The target was flavodoxin from Bacillaceae.

Target sequence: MKTIIVYSTMTGTTEFMAEQIAAALTEAGYAVDIAESTNTSPHELAGYDLILIGANTWDEGDLWDEMIDFYEELPEVDLTGKKGAVFGAGDSFYEHFATAVDTMEEALKKQGCELLLDGLKVDVVPDEEIETACKDFARKLDLRCRELGLVQQ

Starting minibinder sequence: QRGERAYSYMMKDIKKAFKKAEEKGNPEDLIEMLERLELLLEFYEKRYEMLVKELEEDDLSEKEKAKLRKRIKVAKELIEAIKEGIKEIQ

Here is the predicted structure of the unmutated complex.
């Protein structure tokens, strides 16, 4: 499956997640492109089968500023028939834990994308826990793609 | 300047949480808040150190250096806000 991961990050946590997921999917045989949201247009998503969005959350549960332009342009594309999932870092210290994940999930669904998993939300935890969660998320994505007949077993 | 705004947003949230805990008058809420802020401080201090180490690598492009400097500035501002917030609560 041709896969893209588009992400935003404030201090690198969501970037680390994107890299861990990309490495695990690449090892499973996926063709994975990874890009920061500032370097990618939503119009490029149509060229992929699996669309992953990494969105960090800050302040009042907001999208990080570097994701805003991507998010605002997303309604211009039709993602019918595409599969996707969302992940991101948050901090449960704030009232609105990782709500940027929910925001991007809703945006993808609104454009016709089928979400294969519940979004992966990571709190302030050691990198080893993040790595384990990301590898598990990639494994579950691969299982779902195989169950749907999108990838040969 | 996105980095300078990180300080202001973190400090705003700290003050908001402190005001809520103070209004409820439950000292356990303030203790829990301080414990959470110390964990968050440790996390961003580790992130800052990792980013500084990464910036010191040879053969980075100017675009890669600029990205790292921006992330370092944001991490430093978050650390400063958390330290100041802890000090103001105590």
């Amino acid at each position: 499956m041709k896969t893209i991961i588009v992400y935003s990050t404030m201090t690198g946590t969501t970037e680390f997640m994107a890299e861990q997921i990309a490495a695990a999917l690449t090892e499973a045989g996926y063709a994975v492109d990874i890009a920061e949201s500032t370097n990618t247009s939503p119009h490029e998503l149509a060229g992929y089968d699996l669309i992953l969005i990494g969105a960090n959350t800050w302040d009042e549960g907001d999208l990080w500023d570097e994701m805003i332009d991507f998010y605002e342009e997303l309604p211009e594309v039709d993602l019918t028939g595409k599969k996707g999932a969302v992940f991101g870092a948050g901090d449960s210290f704030y009232e609105h834990f990782a709500t940027a994940v929910d925001t991007m999930e809703e945006a993808l669904k609104k454009q016709g994308c089928e979400l294969l998993l519940d979004g992966l939300k990571v709190d302030v935890v050691p990198d080893e826990e993040i790595e384990t969660a990301c590898k598990d998320f990639a494994r579950k994505l691969d299982l779902r793609c195989r169950e749907l007949g999108l990838v040969q077993q | 300047q996105r980095g300078e705004r990180a300080y202001s947003y973190m400090m705003k949230d700290i003050k908001k949480a402190f005001k809520k805990a103070e209004e409820k008058g439950n000292p356990e809420d303030l203790i829990e808040m301080l414990e959470r802020l110390e964990l968050l401080l440790e996390f961003y201090e580790k992130r800052y150190e990792m980013l500084v180490k990464e910036l010191e690598e040879d053969d980075l492009s100017e675009k890669e250096k600029a990205k790292l400097r921006k992330r370092i500035k944001v991490a430093k501002e978050l650390i400063e806000a958390i330290k100041e917030g802890i000090k103001e609560i105590q």

However plausible, the structures and binding effects described here were computed, not measured.

## Design 1

Lys12Tyr in helix 1 and Arg47Tyr in helix 2 together ranked lower than the starting design, which remained the incumbent. Lys12 had formed a salt bridge with target Asp59, while Arg47 had paired with target Asp127, hydrogen-bonded to Thr13 and touched Thr11. The variant could not be placed reliably. Removing positive charges opposite acidic residues was a plausible cause.

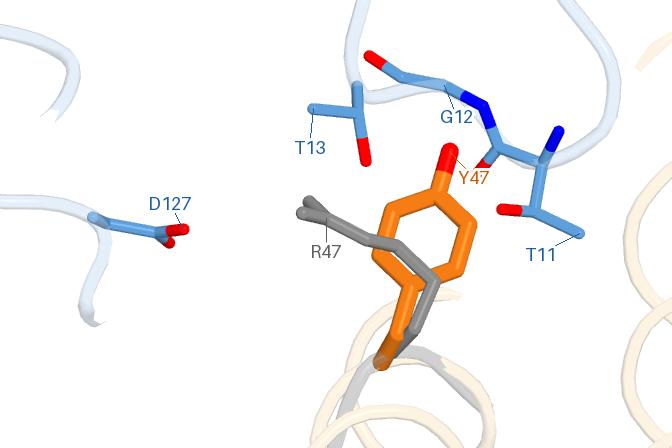
Arg47Tyr overlaid on the earlier pose near target Thr11, Thr13 and Asp127, with the old side chain gray, the new one orange and target residues blue. Here and below, any dashes link polar atoms that lie close in one sampled model; the discussion ignores those that don't recur across predictions.

## Design 2

With Lys16Met in helix 1 and Arg71Pro in helix 3, computed binding went down, and both were discarded. Lys16 had paired with target Glu60, and Arg71 with target Glu15 and Glu36. No dependable complex emerged. Besides the loss of charge, proline may have disrupted the helix, since it cannot donate a backbone hydrogen bond.

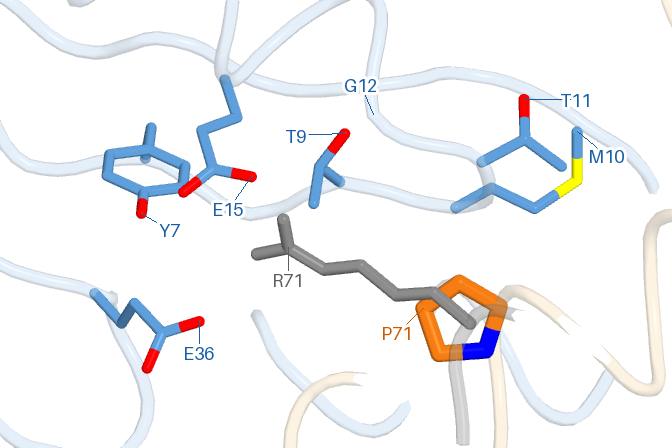
Arg71Pro beside target Thr11, Glu15 and Glu36.

## Design 3

Tyr9Arg in helix 1, combined with Arg71Lys, ranked about level with the incumbent and was not adopted. Arg9 retained the tyrosine's contact with target Trp58 and formed salt bridges to Asp59, Asp62 and Asp65. Lys71 reached target Glu15 but no longer Glu36, and binder Lys12 lost its pairing with target Asp59. Gains and losses may have cancelled.

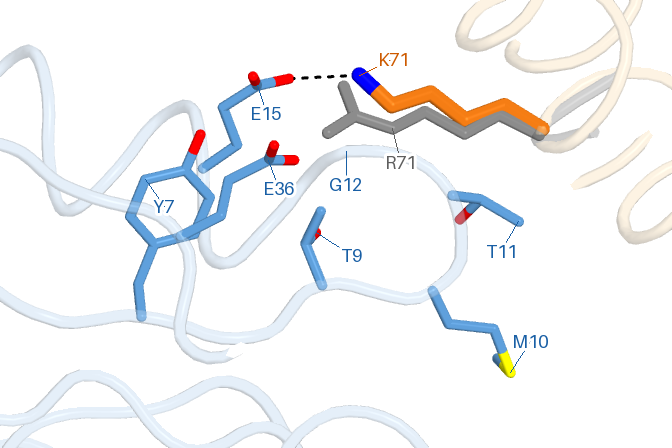
Arg71Lys with target Thr11, Glu15 and Glu36.

## Design 4

Tyr9Asn and Leu78Asn made binding far less likely, by the model, and were dropped. Tyr9 had rested against target Trp58 and Asp59, whereas Leu78, in helix 3, had only grazed target Met10 and Thr11. The variant's placement was uncertain. Asparagine is a poor helix former, so the damage may have involved the binder's own fold.

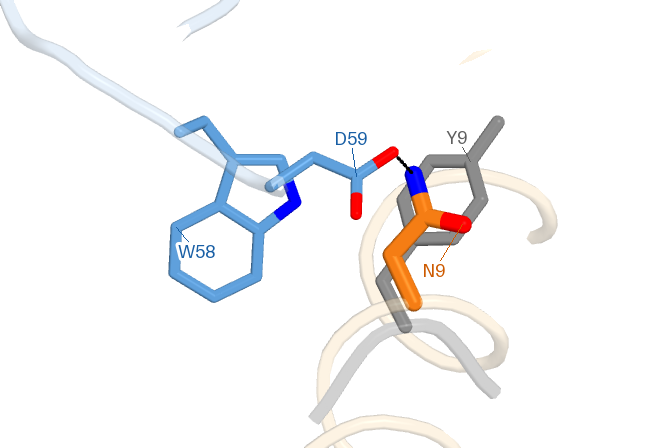
Tyr9Asn next to target Trp58 and Asp59.

## Design 5

Met33Leu in helix 2 and Lys67Arg in helix 3 outperformed the incumbent in silico and were carried forward. Met33 had scarcely reached target Phe93, but Leu33 settled against its ring. Arg67 preserved the salt bridges to target Glu15 and Glu36 and added packing against Glu36. Better burial of the aromatic ring, closer contact with the glutamate, or both could have contributed.

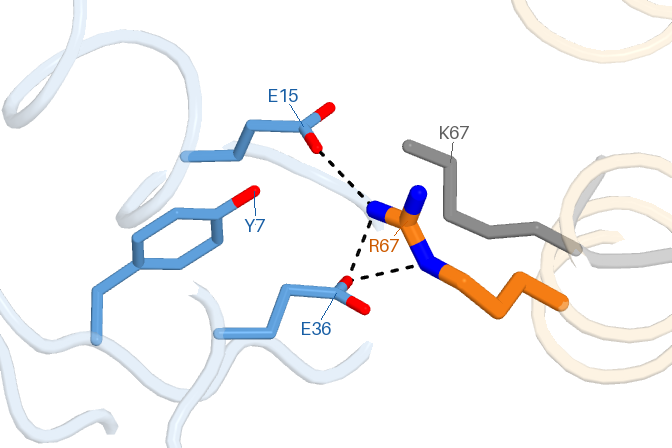
Lys67Arg among target Tyr7, Glu15 and Glu36.

## Design 6

The single helix 1 mutant Asp13Thr was predicted to bind more tightly and became the incumbent. Both side chains lay against target Phe93 and Tyr94. The likely benefit was chemical: a carboxylate is costly to bury beside aromatic rings on an acidic surface, whereas threonine is neutral and offers a methyl group. The gain came despite lost salt bridges to target Asp59 and Asp123.

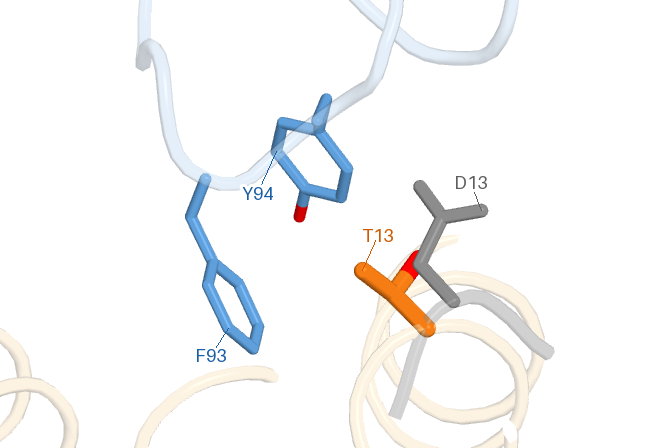
Asp13Thr beside target Phe93 and Tyr94.

## Design 7

Arg5Pro, Arg36Lys and Arg71Lys, one in each helix, left computed binding essentially unchanged and were not retained. Pro5 gave up salt bridges to target Asp59 and Asp62. Lys36 stayed against target Phe93 without the hydrogen bond to Ser92, and Lys71 kept only target Glu15. The lost links appeared dispensable, although new contacts, including binder Ala6 against target Trp58, may have compensated.

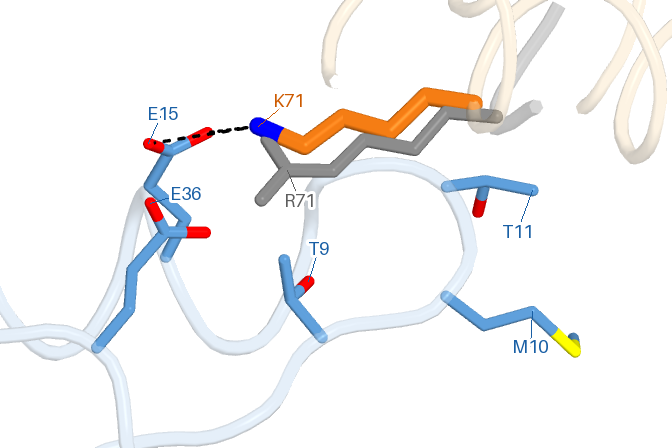
Arg71Lys near target Thr9, Glu15 and Glu36.

## Design 8

Leu39Val, Arg67Phe and Leu78Met ranked far lower, leaving the incumbent in place. Leu39, in helix 2, had made no consistent target contact, and Leu78 only glancing ones, but Arg67 had paired with target Glu36. No binding arrangement was predicted with confidence. Phenylalanine facing acidic residues was a reasonable suspect, though the other mutations could have disturbed packing between the helices.

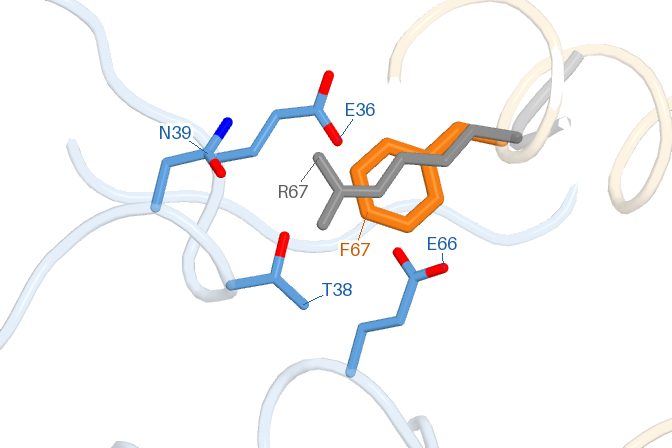
Arg67Phe superimposed on the earlier pose, with target Glu36, Asn39 and Glu66.

## Design 9

Phe43Val, alone in helix 2, was predicted to bind more weakly and was rejected. Valine still touched target Val124, as phenylalanine had, but the smaller side chain probably covered this hydrophobic spot less fully. Binder Arg36 also lost its packing against target Phe93.

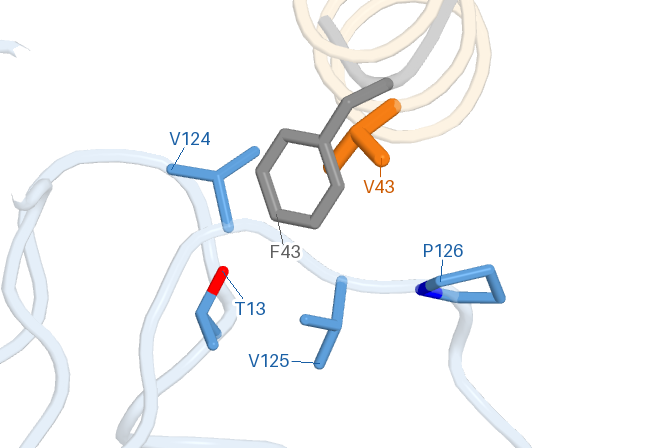
Phe43Val opposite target Val124, Val125 and Pro126.

## Design 10

Arg71Gln made no appreciable difference to the ranking, and the incumbent stood. Arg71 had contacted target Thr9 and bridged to Glu15 and Glu36, whereas glutamine merely brushed that region. This isolated mutation suggested that those salt bridges contributed little net benefit, as often happens when charges must shed water to pair.

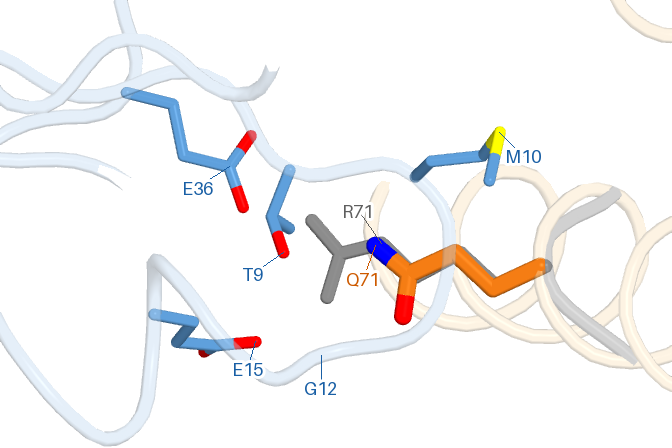
Arg71Gln with target Thr9, Glu15 and Glu36.

## Design 11

With Arg2Lys in the N-terminal loop and Tyr9Ser, computed binding went up sharply, and both were kept. Arg2 had paired with target Asp65, but Lys2 found no lasting partner. Tyr9 had lain against target Asp59, Glu60 and Tyr94, hydrogen-bonding to the Asp59 backbone. Ser9 simply hydrogen-bonded to Asp59, and binder Lys12 regained its salt bridge there. A small hydroxyl side chain may have suited this loop better, although neither mutation was tested alone.

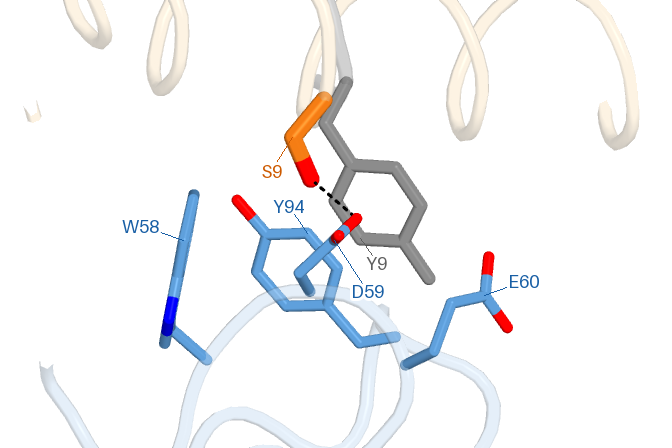
Tyr9Ser among target Trp58, Asp59, Glu60 and Tyr94.

## Design 12

Arg36Tyr, Leu40Phe and Arg71Asn greatly underperformed in silico and were discarded. In helix 2, Arg36 had engaged target Asp91, Ser92, Phe93 and Asp123, while Leu40 had touched both Phe93 and Val124. The model could not settle on a complex. Since position 71 had tolerated glutamine, crowding by the new rings and loss of the Arg36 charge seemed likelier causes.

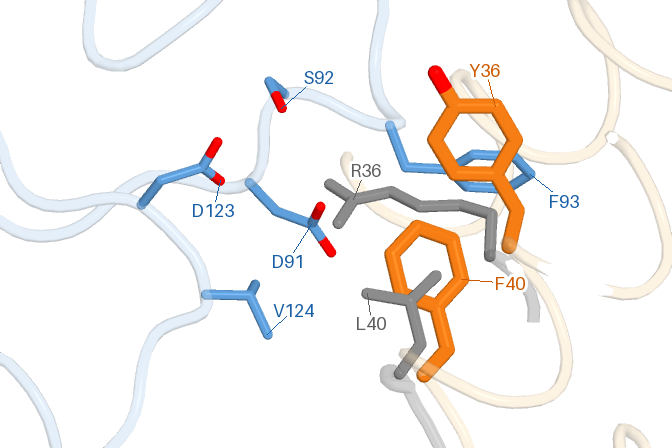
Arg36Tyr and Leu40Phe mapped onto the earlier pose near target Asp91, Phe93, Asp123 and Val124.

## Design 13

The combination of Gln1Ser, Thr13Pro and Ala75Val ranked far below the incumbent and was set aside. Position 1 had no stable target contact before or after. Pro13 kept threonine's contact with target Phe93 and added Tyr94, while Val75, in helix 3, met target Thr11 more fully than alanine had. However, binder Ala17 lost target Phe93, and Arg36 lost its hydrogen bond to target Ser92. Proline may have distorted helix 1.

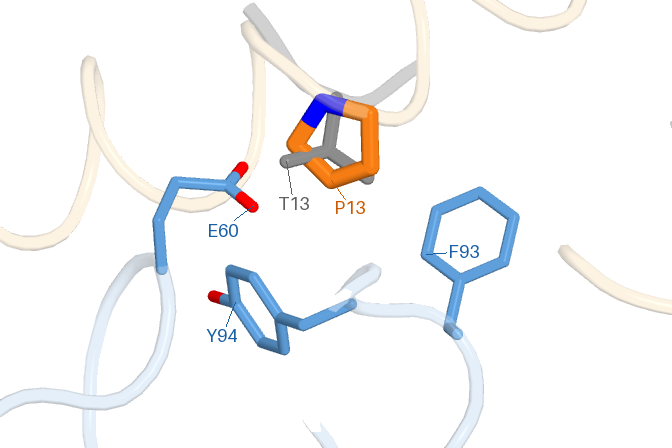
Thr13Pro beside target Glu60, Phe93 and Tyr94.

## Design 14

A variant carrying Arg5Phe and Ala75Asn was predicted to bind much more weakly and was rejected. Phe5 lost arginine's salt bridge to target Asp65 and most of its contact with Trp58. Asn75 gained a hydrogen bond to the target Thr11 backbone, but neighboring binder Val74 lost contact with target Thr11 and Trp64. The new bond apparently could not repay the lost charge pairing and packing.

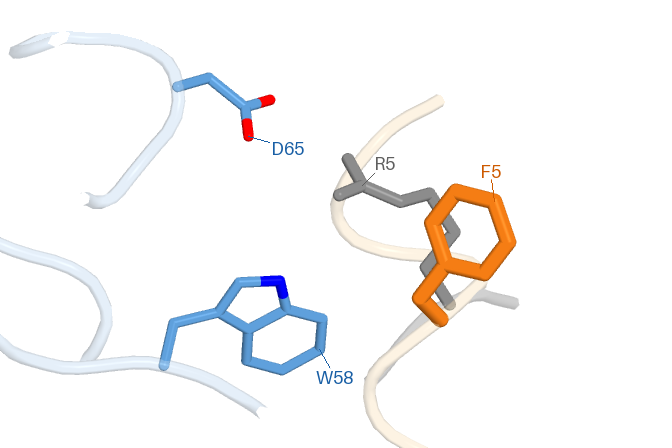
Arg5Phe near target Trp58 and Asp65.

## Design 15

Tyr44Trp in helix 2 and Lys63Glu in helix 3 lowered computed binding, so neither was kept. Trp44 exchanged a hydrogen bond to target Asp91 for contact with Thr11, and binder Arg47 turned to that threonine, losing target Asp127. Position 63 lost its faint contact with target Asn39. Either the rearranged polar contacts or added negative charge near an acidic target could have been responsible.

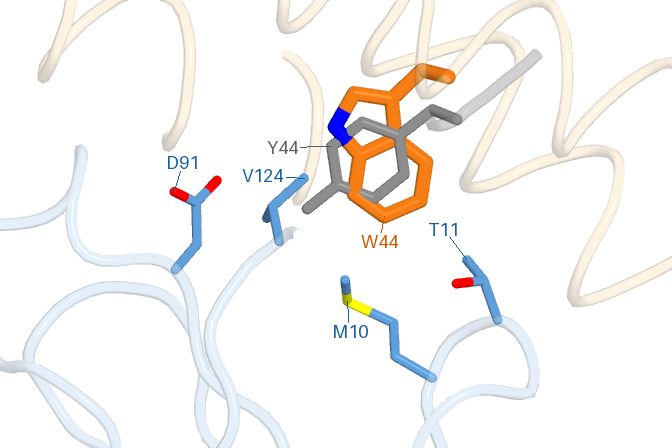
Tyr44Trp with target Thr11, Asp91 and Val124.

## Design 16

Ile14Val, Glu54Lys and Arg71Ser, one per helix, made binding more likely, by the model, and gave a new incumbent. Glu54 had sat near the like charge of target Glu15, whereas Lys54 paired with both Glu15 and Glu19. Val14 maintained contact with target Phe93, and Ser71 traded arginine's salt bridges for a hydrogen bond to the target Met10 backbone. Turning repulsion into attraction was an appealing explanation, but that mutation was not isolated.

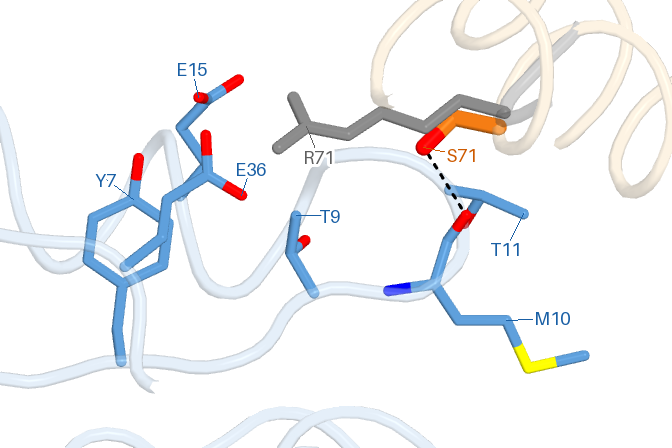
Arg71Ser among target Thr9, Met10, Glu15 and Glu36.

## Design 17

Arg36Val, Leu37Phe and Lys46His, all in helix 2, ranked far lower and were not adopted. Arg36 and Leu37 had both pressed against target Phe93, with Arg36 also hydrogen-bonding to the Ser92 backbone, while Lys46 had only skimmed target Asp127. No trustworthy placement was found, possibly because the mutations spoiled the fit around Phe93.

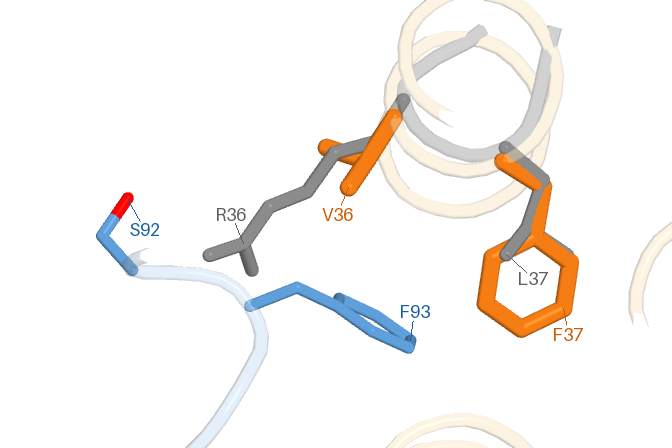
Arg36Val and Leu37Phe overlaid on the earlier pose beside target Ser92 and Phe93.

## The resulting binder

Design 16 was the best overall and ranked far higher than the start. It carried Arg2Lys, Tyr9Ser, Asp13Thr, Ile14Val, Met33Leu, Glu54Lys, Lys67Arg and Arg71Ser, and its interface was predicted with confidence.

Final sequence: QKGERAYSSMMKTVKKAFKKAEEKGNPEDLIELLERLELLLEFYEKRYEMLVKKLEEDDLSEKEKARLRKSIKVAKELIEAIKEGIKEIQ

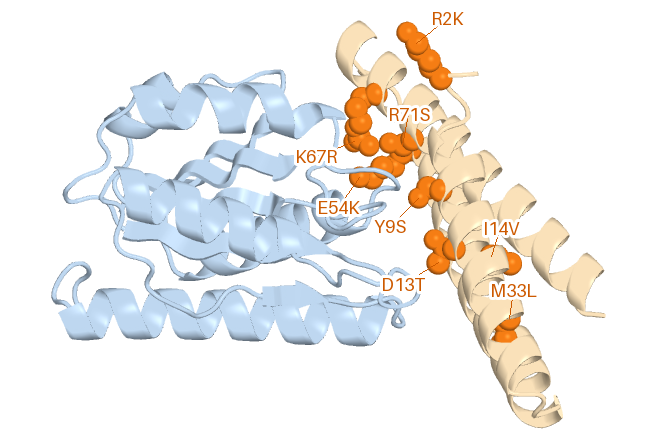
The final complex, with the target pale blue, the binder pale orange and side chains that differ from the start shown as orange spheres.

The predictions favored a largely aliphatic pocket for target Phe93, built from binder Met10, Thr13, Val14, Ala17, Leu33, Leu37 and Leu40, with Arg36 alongside. Single mutations gave the clearest guidance: neutral threonine was preferred to aspartate at binder position 13, and phenylalanine to valine at position 43, opposite target Val124. Binder Leu51 and Val74 extended the packing to target Thr11, Met10 and Trp64.

Around these contacts, the favored design met the target's acidic residues with positive side chains at binder positions 5, 12, 16, 47, 54, 67 and 70, although the charge at 71 was dispensable. Small serines at 9 and 71, together with Tyr44, supplied hydrogen bonds to target loops.

The predictions generally disfavored new aromatic residues at binder positions 36, 37 and 40, aromatic replacements for the arginines at 5, 47 and 67, larger residues at 75, and proline or asparagine well inside the helices. Each of these cautions rested on combined mutations, so the individual causes remained inferences.